Researcher: The target is an AraC effector-binding domain-containing protein from an Actinomycetes bacterium.

Target sequence: MKPGFPGHTNPQEFRTPTWAERDTVCVVIHPELIDLQATPAVVTHHTTDAEHLTELFDEGFEALYTRLAAAGVAPTGAPFARYLSVGEIFEVELGVPTSEASSIPTVDLPECQAARLRYVGPYEGLRDACAQLFEWIGEYGRHPAGPFWESYVTDPRTEPDPAKRITDIYVPLAG

Starting minibinder: NSSRARIILAMIFMYALFEKFSRDGDDEEMREAYKEILEAMKKGDDERLEKLLKKARKLLKEKQ

This is the structural model for those sequences.
């Protein structure tokens, strides 16, 4: 099997690729349809704007994990941000999946069919990946049916390399 | 970082526009706004993207 790796040439050729990938998105994505079960999570609601989103994530997740630790509640999955409304001001739900038996009130991520995208790489490429996901949903003839969310699979404290960062995107679908 | 925030904002507005015209159909202005944001995202044209997001915000406010 001859590998089809685009970067197998010398470094100078790697800097100026002309192969077919230039005519497609820089990021290769493999979206899929997935059936999600209702997933309990401890969440906090926030109102913010674009300029304060980074600060919200840093401070909000820290506060959320501190609350979980204080209550003795173990996470069961990766933290997420769910975008509930759009405008000048956003409503954002930050959450951590937990067991339903937690001593802190939970809400459920929905039981639904969803379009799922696993994106591996720096946030700069997330733009292209998300554009491709929305195109894919439309071409598949489906419609969104609720707020989408991002799951931050890698922990930047233990995986600081942006090229290895994993972000999952979930878009609930009607029907 | 403003670049990440802009990407998230673009996703939010594309989702809102996509949901609206996919559900309600035939809103040419919303469909065009969606396509323009999508193209600006693909090209990495951050300056154009910022202008388009302001336009989309107004459009969504006016129609909802």
């Amino acid at each position: 099997m001859k590998p089809g790796f685009p970067g197998h040439t010398n470094p100078q050729e790697f800097r100026t690729p002309t192969w077919a990938e230039r005519d497609t998105v820089c990021v290769v994505i493999h979206p899929e349809l997935i059936d999600l079960q209702a997933t309990p999570a401890v969440v906090t609601h926030h109102t913010t704007d674009a300029e304060h989103l980074t600060e919200l994530f840093d401070e909000g997740f820290e506060a959320l994990y501190t609350r979980l630790a204080a209550a003795g509640v173990a996470p069961t999955g990766a933290p997420f941000a769910r975008y509930l409304s759009v405008g000048e001001i956003f409503e954002v739900e930050l959450g951590v999946p937990t067991s339903e038996a937690s001593s802190i009130p939970t809400v459920d991520l929905p039981e639904c069919q969803a379009a799922r995208l696993r994106y591996v790489g720096p946030y700069e490429g997330l733009r292209d990946a998300c554009a491709q996901l929305f195109e894919w949903i439309g071409e598949y003839g489906r419609h969104p049916a609720g707020p989408f969310w991002e799951s931050y699979v890698t922990d930047p404290r233990t995986e600081p390399d942006p090229a290895k960062r994993i972000t999952d995107i979930y878009v609930p679908l009607a029907g | 970082n403003s670049s990440r925030a802009r990407i998230i904002l673009a996703m939010i507005f594309m989702y809102a526009l996509f949901e609206k015209f996919s559900r309600d159909g035939d809103d040419e202005e919303m469909r065009e706004a969606y396509k323009e944001i999508l193209e600006a995202m693909k090209k990495g044209d951050d300056e154009r993207l910022e202008k388009l997001l302001k336009k989309a915000r107004k459009l969504l406010k006016e129609k909802q």

Modeller: All structures and binding effects here are predictions, not measurements, and may be mistaken.

Researcher: With that binder as the template, what does R to M at position 23 do?

Modeller: Predicted binding is essentially unchanged. Neither side chain makes lasting contact with the target from this loop, so the template keeps R23.

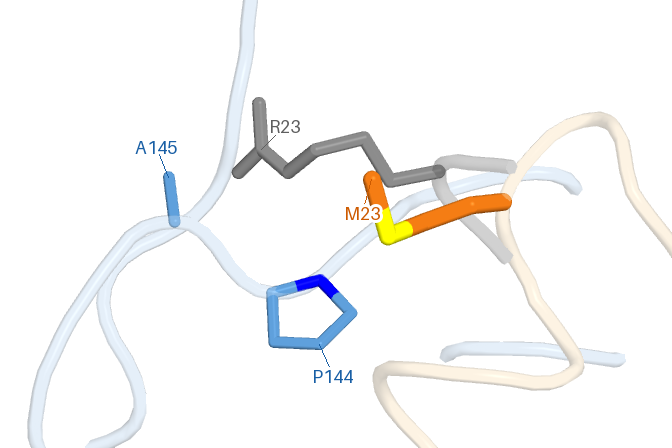
R to M at position 23, with the old side chain gray, the new one orange, and target residues P144 and A145 blue. Each close-up shows one of several predicted models, with close polar atoms joined by dashes; the text goes by what most predictions agree on, which may be fewer bonds.

Researcher: And S to P at position 22, in the same loop?

Modeller: It ranks about the same, so S22 stays. Serine rests against target H143, which proline only grazes, suggesting that this contact matters little.

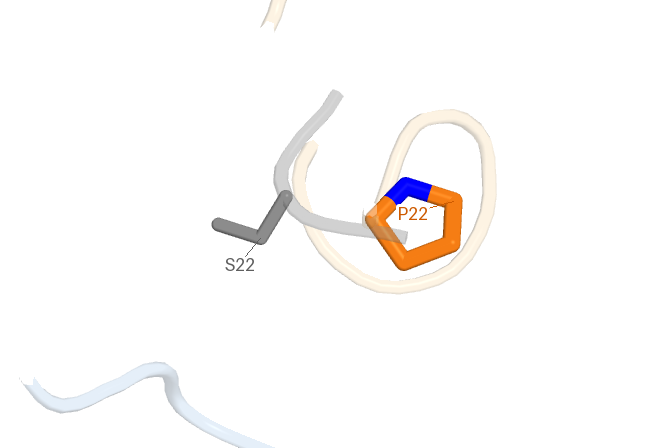
S to P at position 22, with the old binder laid onto the new pose.

Researcher: What about M to E at position 41, in helix 2?

Modeller: Predicted affinity falls. M41 lies against target R127 and hydrogen-bonds to it through the backbone. Glutamate might seem a natural partner for arginine, but this design cannot be placed reliably on the target. The position may need a nonpolar side chain.

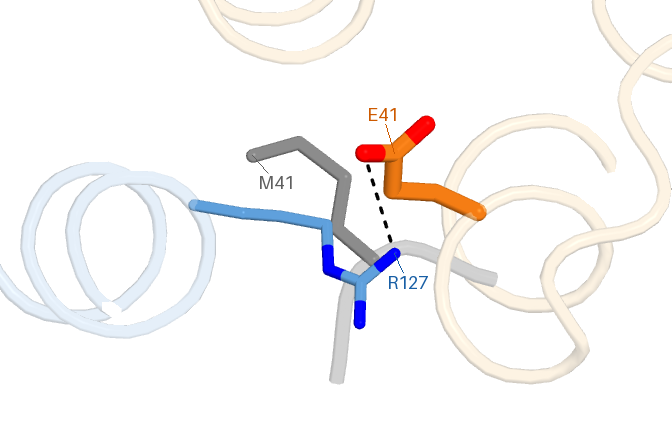
M to E at position 41, with target R127.

Researcher: How does R to E at position 23 fare?

Modeller: It ranks roughly level and is not kept. R23 has no stable contact to lose, though the binder's placement becomes uncertain with the charge reversed.

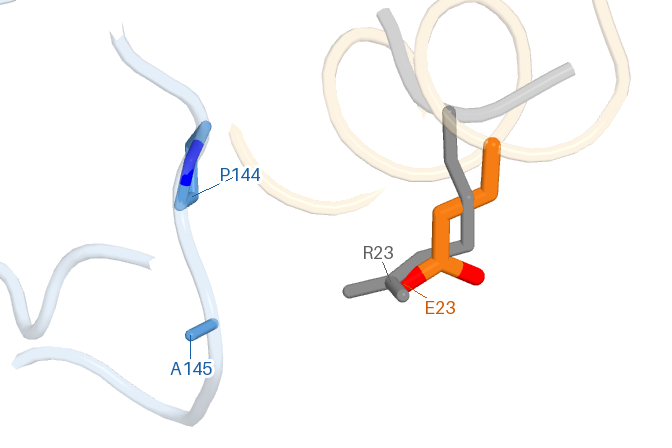
R to E at position 23, with target P144 and A145.

Researcher: In helix 1, what about I to F at position 7 with M to S at position 11?

Modeller: Predicted binding is weaker. In the template, I7 meets target R127, and M11 meets target C130, F148 and E150. No dependable arrangement emerges for the new design. Added bulk at 7 or lost nonpolar packing at 11 could be responsible.

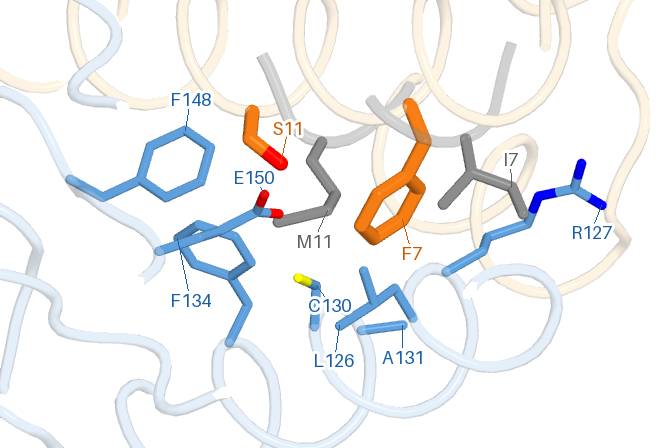
I to F at position 7 and M to S at position 11, with target R127, C130, F148 and E150.

Researcher: And R to M at position 4 with I to L at position 8?

Modeller: Predicted affinity holds about steady, and the template stays. In helix 1, M4 keeps arginine's contacts with target F57 and Y123, while L8 keeps target L53 and F57 but loses Y83. Nonpolar replacements appear tolerable on this patch.

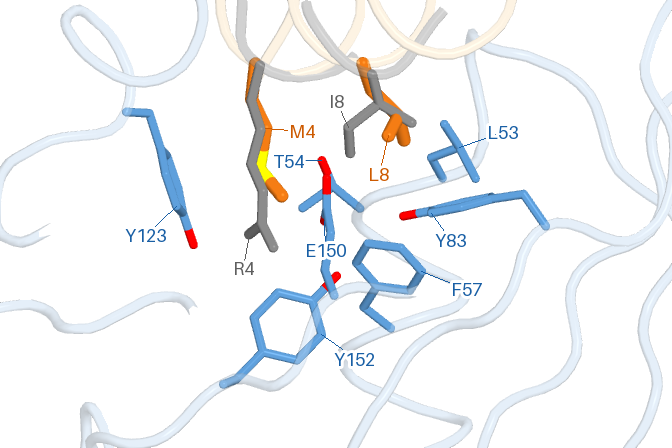
R to M at position 4 and I to L at position 8, with target L53, F57, Y83 and Y123.

Researcher: Further along helix 1, what happens with F to I at position 18?

Modeller: Predicted binding is about the same, so F18 remains. Its ring covers target F134, I137, G138 and P144, whereas isoleucine reaches only H143 and P144. An aromatic ring seems dispensable here.

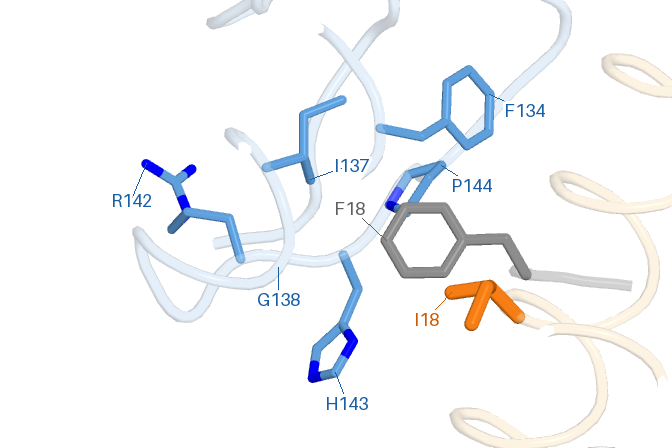
F to I at position 18, with target F134, I137, G138, H143 and P144.

Researcher: What does M to L at position 41 do?

Modeller: Predicted binding is improved, and this becomes the template. Leucine still sits against target R127, without the backbone hydrogen bond. The contacts don't explain the gain, though a less flexible nonpolar side chain may settle more readily against arginine's carbon stretch.

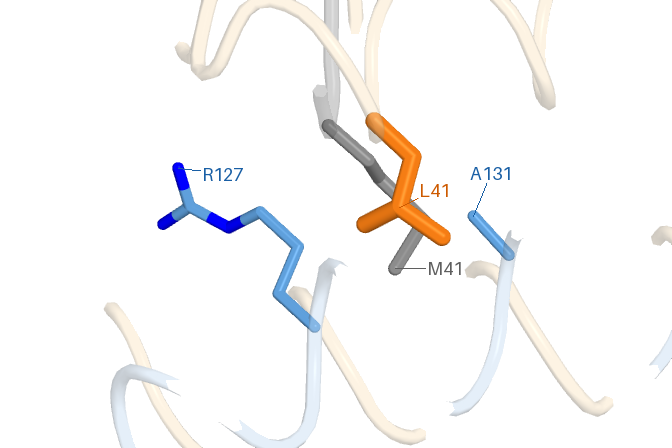
M to L at position 41, with target R127 and A131.

Researcher: And next door, K to L at position 42?

Modeller: That design ranks lower than the new template. K42 touches target A131 and forms a salt bridge with target E135. Leucine cannot pair with that charge, which probably explains the drop, although its own contacts are uncertain.

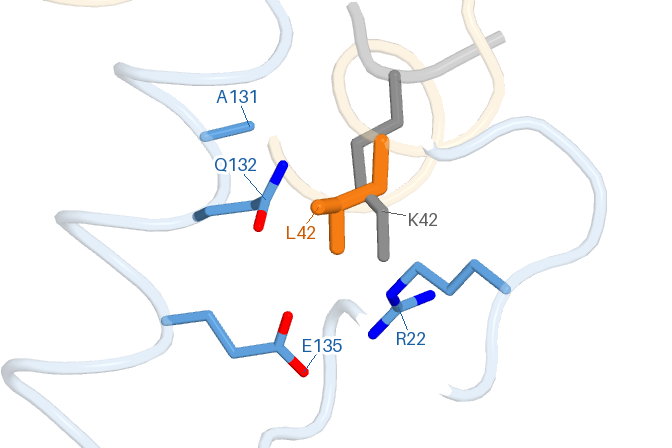
K to L at position 42, with target A131, Q132 and E135.

Researcher: What about M to Q at position 14, in helix 1?

Modeller: Predicted affinity falls sharply. M14 leans on target F134, and with glutamine the binder has no clear placement. The two side chains are similar in length, so the likely problem is a polar amide against a nonpolar ring.

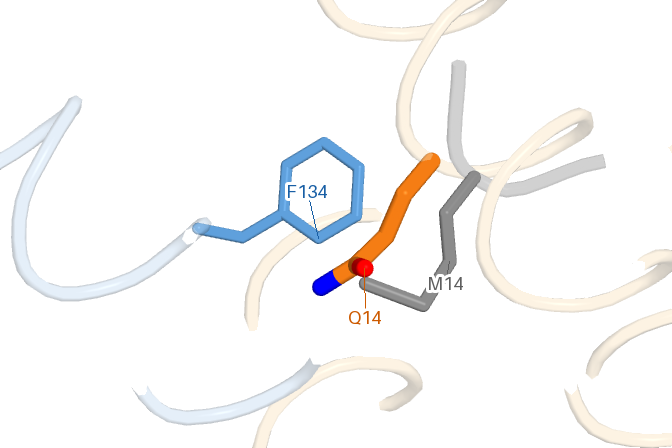
M to Q at position 14, with target F134.

Researcher: How does I to N at position 8 fare?

Modeller: Predicted binding is much weaker. I8 nestles among target L53, F57 and Y83, while the asparagine design yields no trustworthy pose. Since leucine is tolerated in the earlier pair of changes, this patch probably needs nonpolar bulk more than one exact shape.

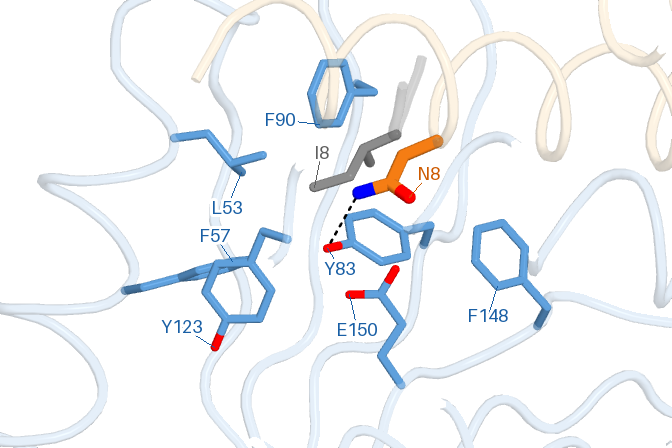
I to N at position 8, with target L53, F57 and Y83.

Researcher: And M to V at position 11 with S to D at position 22?

Modeller: Predicted binding is reduced. In the template, M11 reaches target C130 and F148, and S22 just brushes target H143. The new contacts cannot be read with confidence. Valine may be too short, and both designs that replace M11 rank lower, but each carries a second change that could be to blame.

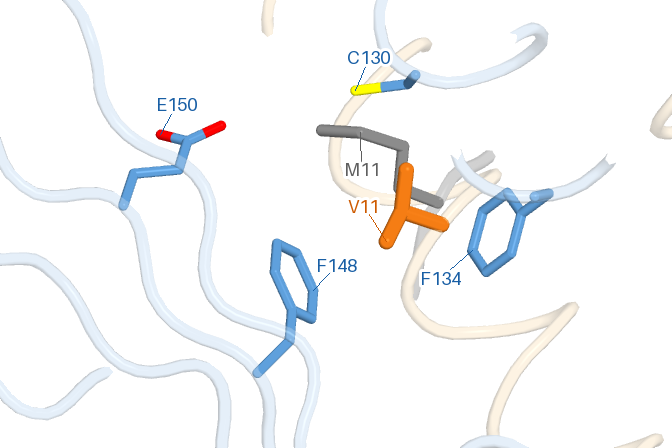
M to V at position 11, with target C130, F134, F148 and E150.

Researcher: What does F to L at position 18 do?

Modeller: Predicted affinity rises, and L18 joins L41 in the template. Just before this change, F18 touches target H143 and P144, while leucine meets F134, I137 and P144. Binder Y34 gains a hydrogen bond to the backbone of target F134, and binder R57 a salt bridge with target E88, though I8 loses target L53 and F57. Isoleucine brings no such gain on the earlier template, so leucine's shape or greater liking for helices may matter.

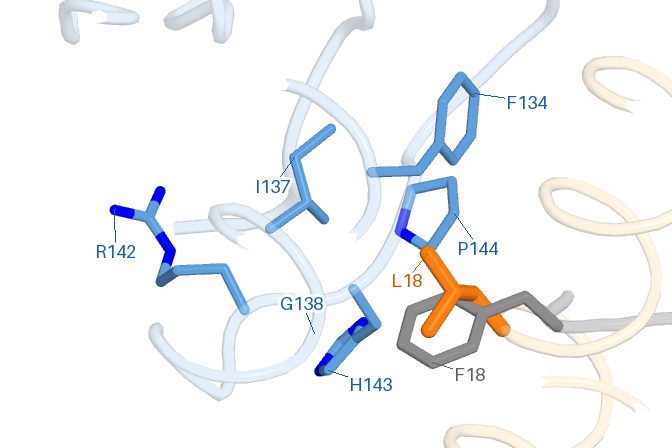
F to L at position 18, with target F134, I137, H143 and P144.

Researcher: What about R to L at position 4 with Y to S at position 15, both in helix 1?

Modeller: Predicted binding is stronger, and both changes enter the template. In the previous template, R4 contacts target F57 and Y123, with a salt bridge to E150 and a hydrogen bond to Y152. L4 merely skims target F57 and L126. S15 keeps tyrosine's contacts with target F134 and P144, but loses F148 and G146, including a hydrogen bond to the G146 backbone.

Elsewhere, binder A5 now meets target F90, binder E19 meets target P144, and the L18 backbone hydrogen-bonds to target H143, though L18 leaves target F134. Smaller side chains may let the helix reseat, but neither change can be credited alone.

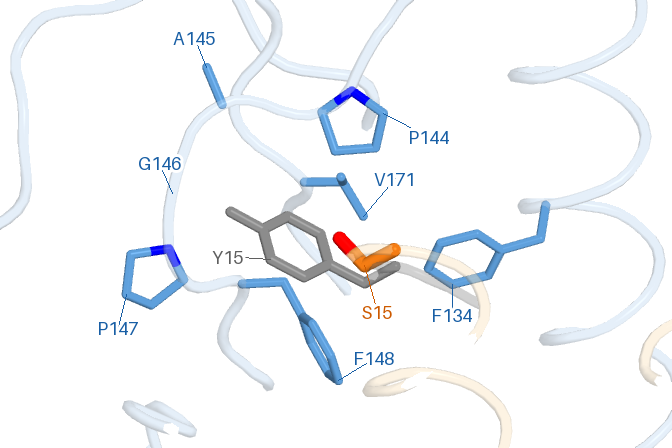
Y to S at position 15, with target F134, P144, G146 and F148.

Researcher: And S to E at position 15?

Modeller: The design ranks lower, so S15 stays. Glutamate keeps target F134 and P144 and adds F148. Placing a charge among these nonpolar residues probably costs more than the extra contact returns.

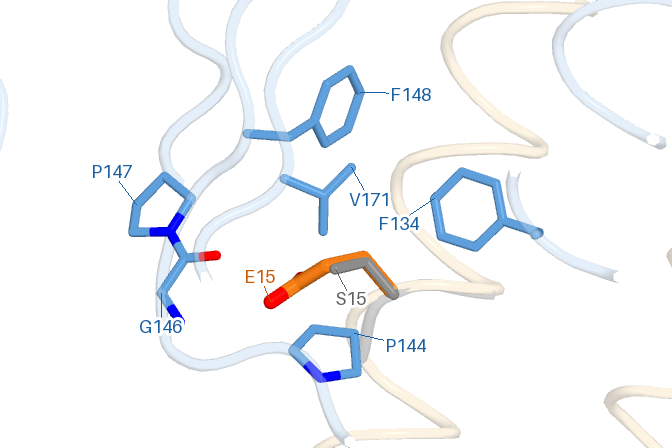
S to E at position 15, with target F134, P144 and F148.

Researcher: How does S to H at position 22 fare?

Modeller: Predicted binding is effectively unchanged, and S22 stays. Serine has no persistent target contact in this template. Histidine reaches target H143, and binder E19 gains a hydrogen bond to the backbone of target G146, yet these additions bring no clear benefit.

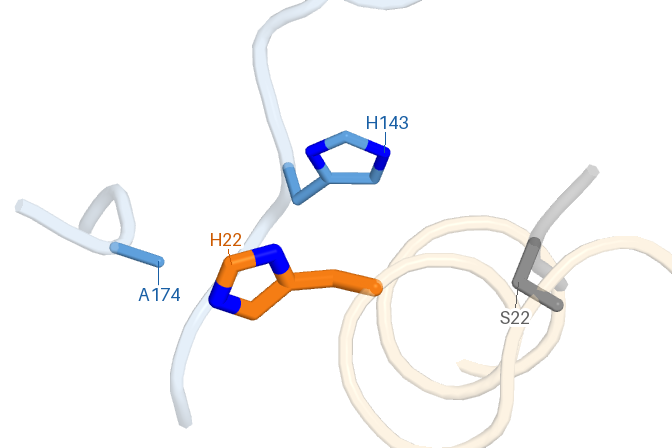
S to H at position 22, with the old binder laid onto the new pose beside target H143 and A174.

Researcher: Which design is best overall?

Modeller: The one carrying R to L at position 4, Y to S at position 15, F to L at position 18 and M to L at position 41. It ranks far higher than the start, and its interface is predicted with confidence.

Final sequence: NSSLARIILAMIFMSALLEKFSRDGDDEEMREAYKEILEALKKGDDERLEKLLKKARKLLKEKQ

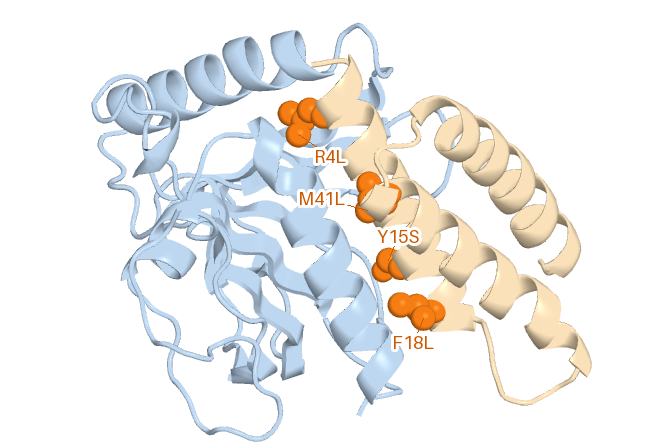
The final complex, with the target pale blue, the binder pale orange, and side chains that differ from the start as orange spheres.

Researcher: What does this target want from a binder?

Modeller: The predictions favor a largely nonpolar face on helix 1. Binder I8 and I12 cover target Y83 and F90, M11 reaches target C130, F134 and F148, and M14 rests on target F134. Leucine is favored at 18, by target P144, and at 41, by target R127. Around this core, binder K42, D46 and R57 form salt bridges with target E135, R127 and E88, respectively, though only the first is probed by a change. L4 and S15 are favored as a pair.

The predictions argue against polar amides at 8 and 14, glutamate at 15 or 41, leucine in place of K42 and, less certainly, a shorter side chain at 11. Single changes at loop positions 22 and 23 make little difference, and extra contacts alone do not ensure stronger predicted binding.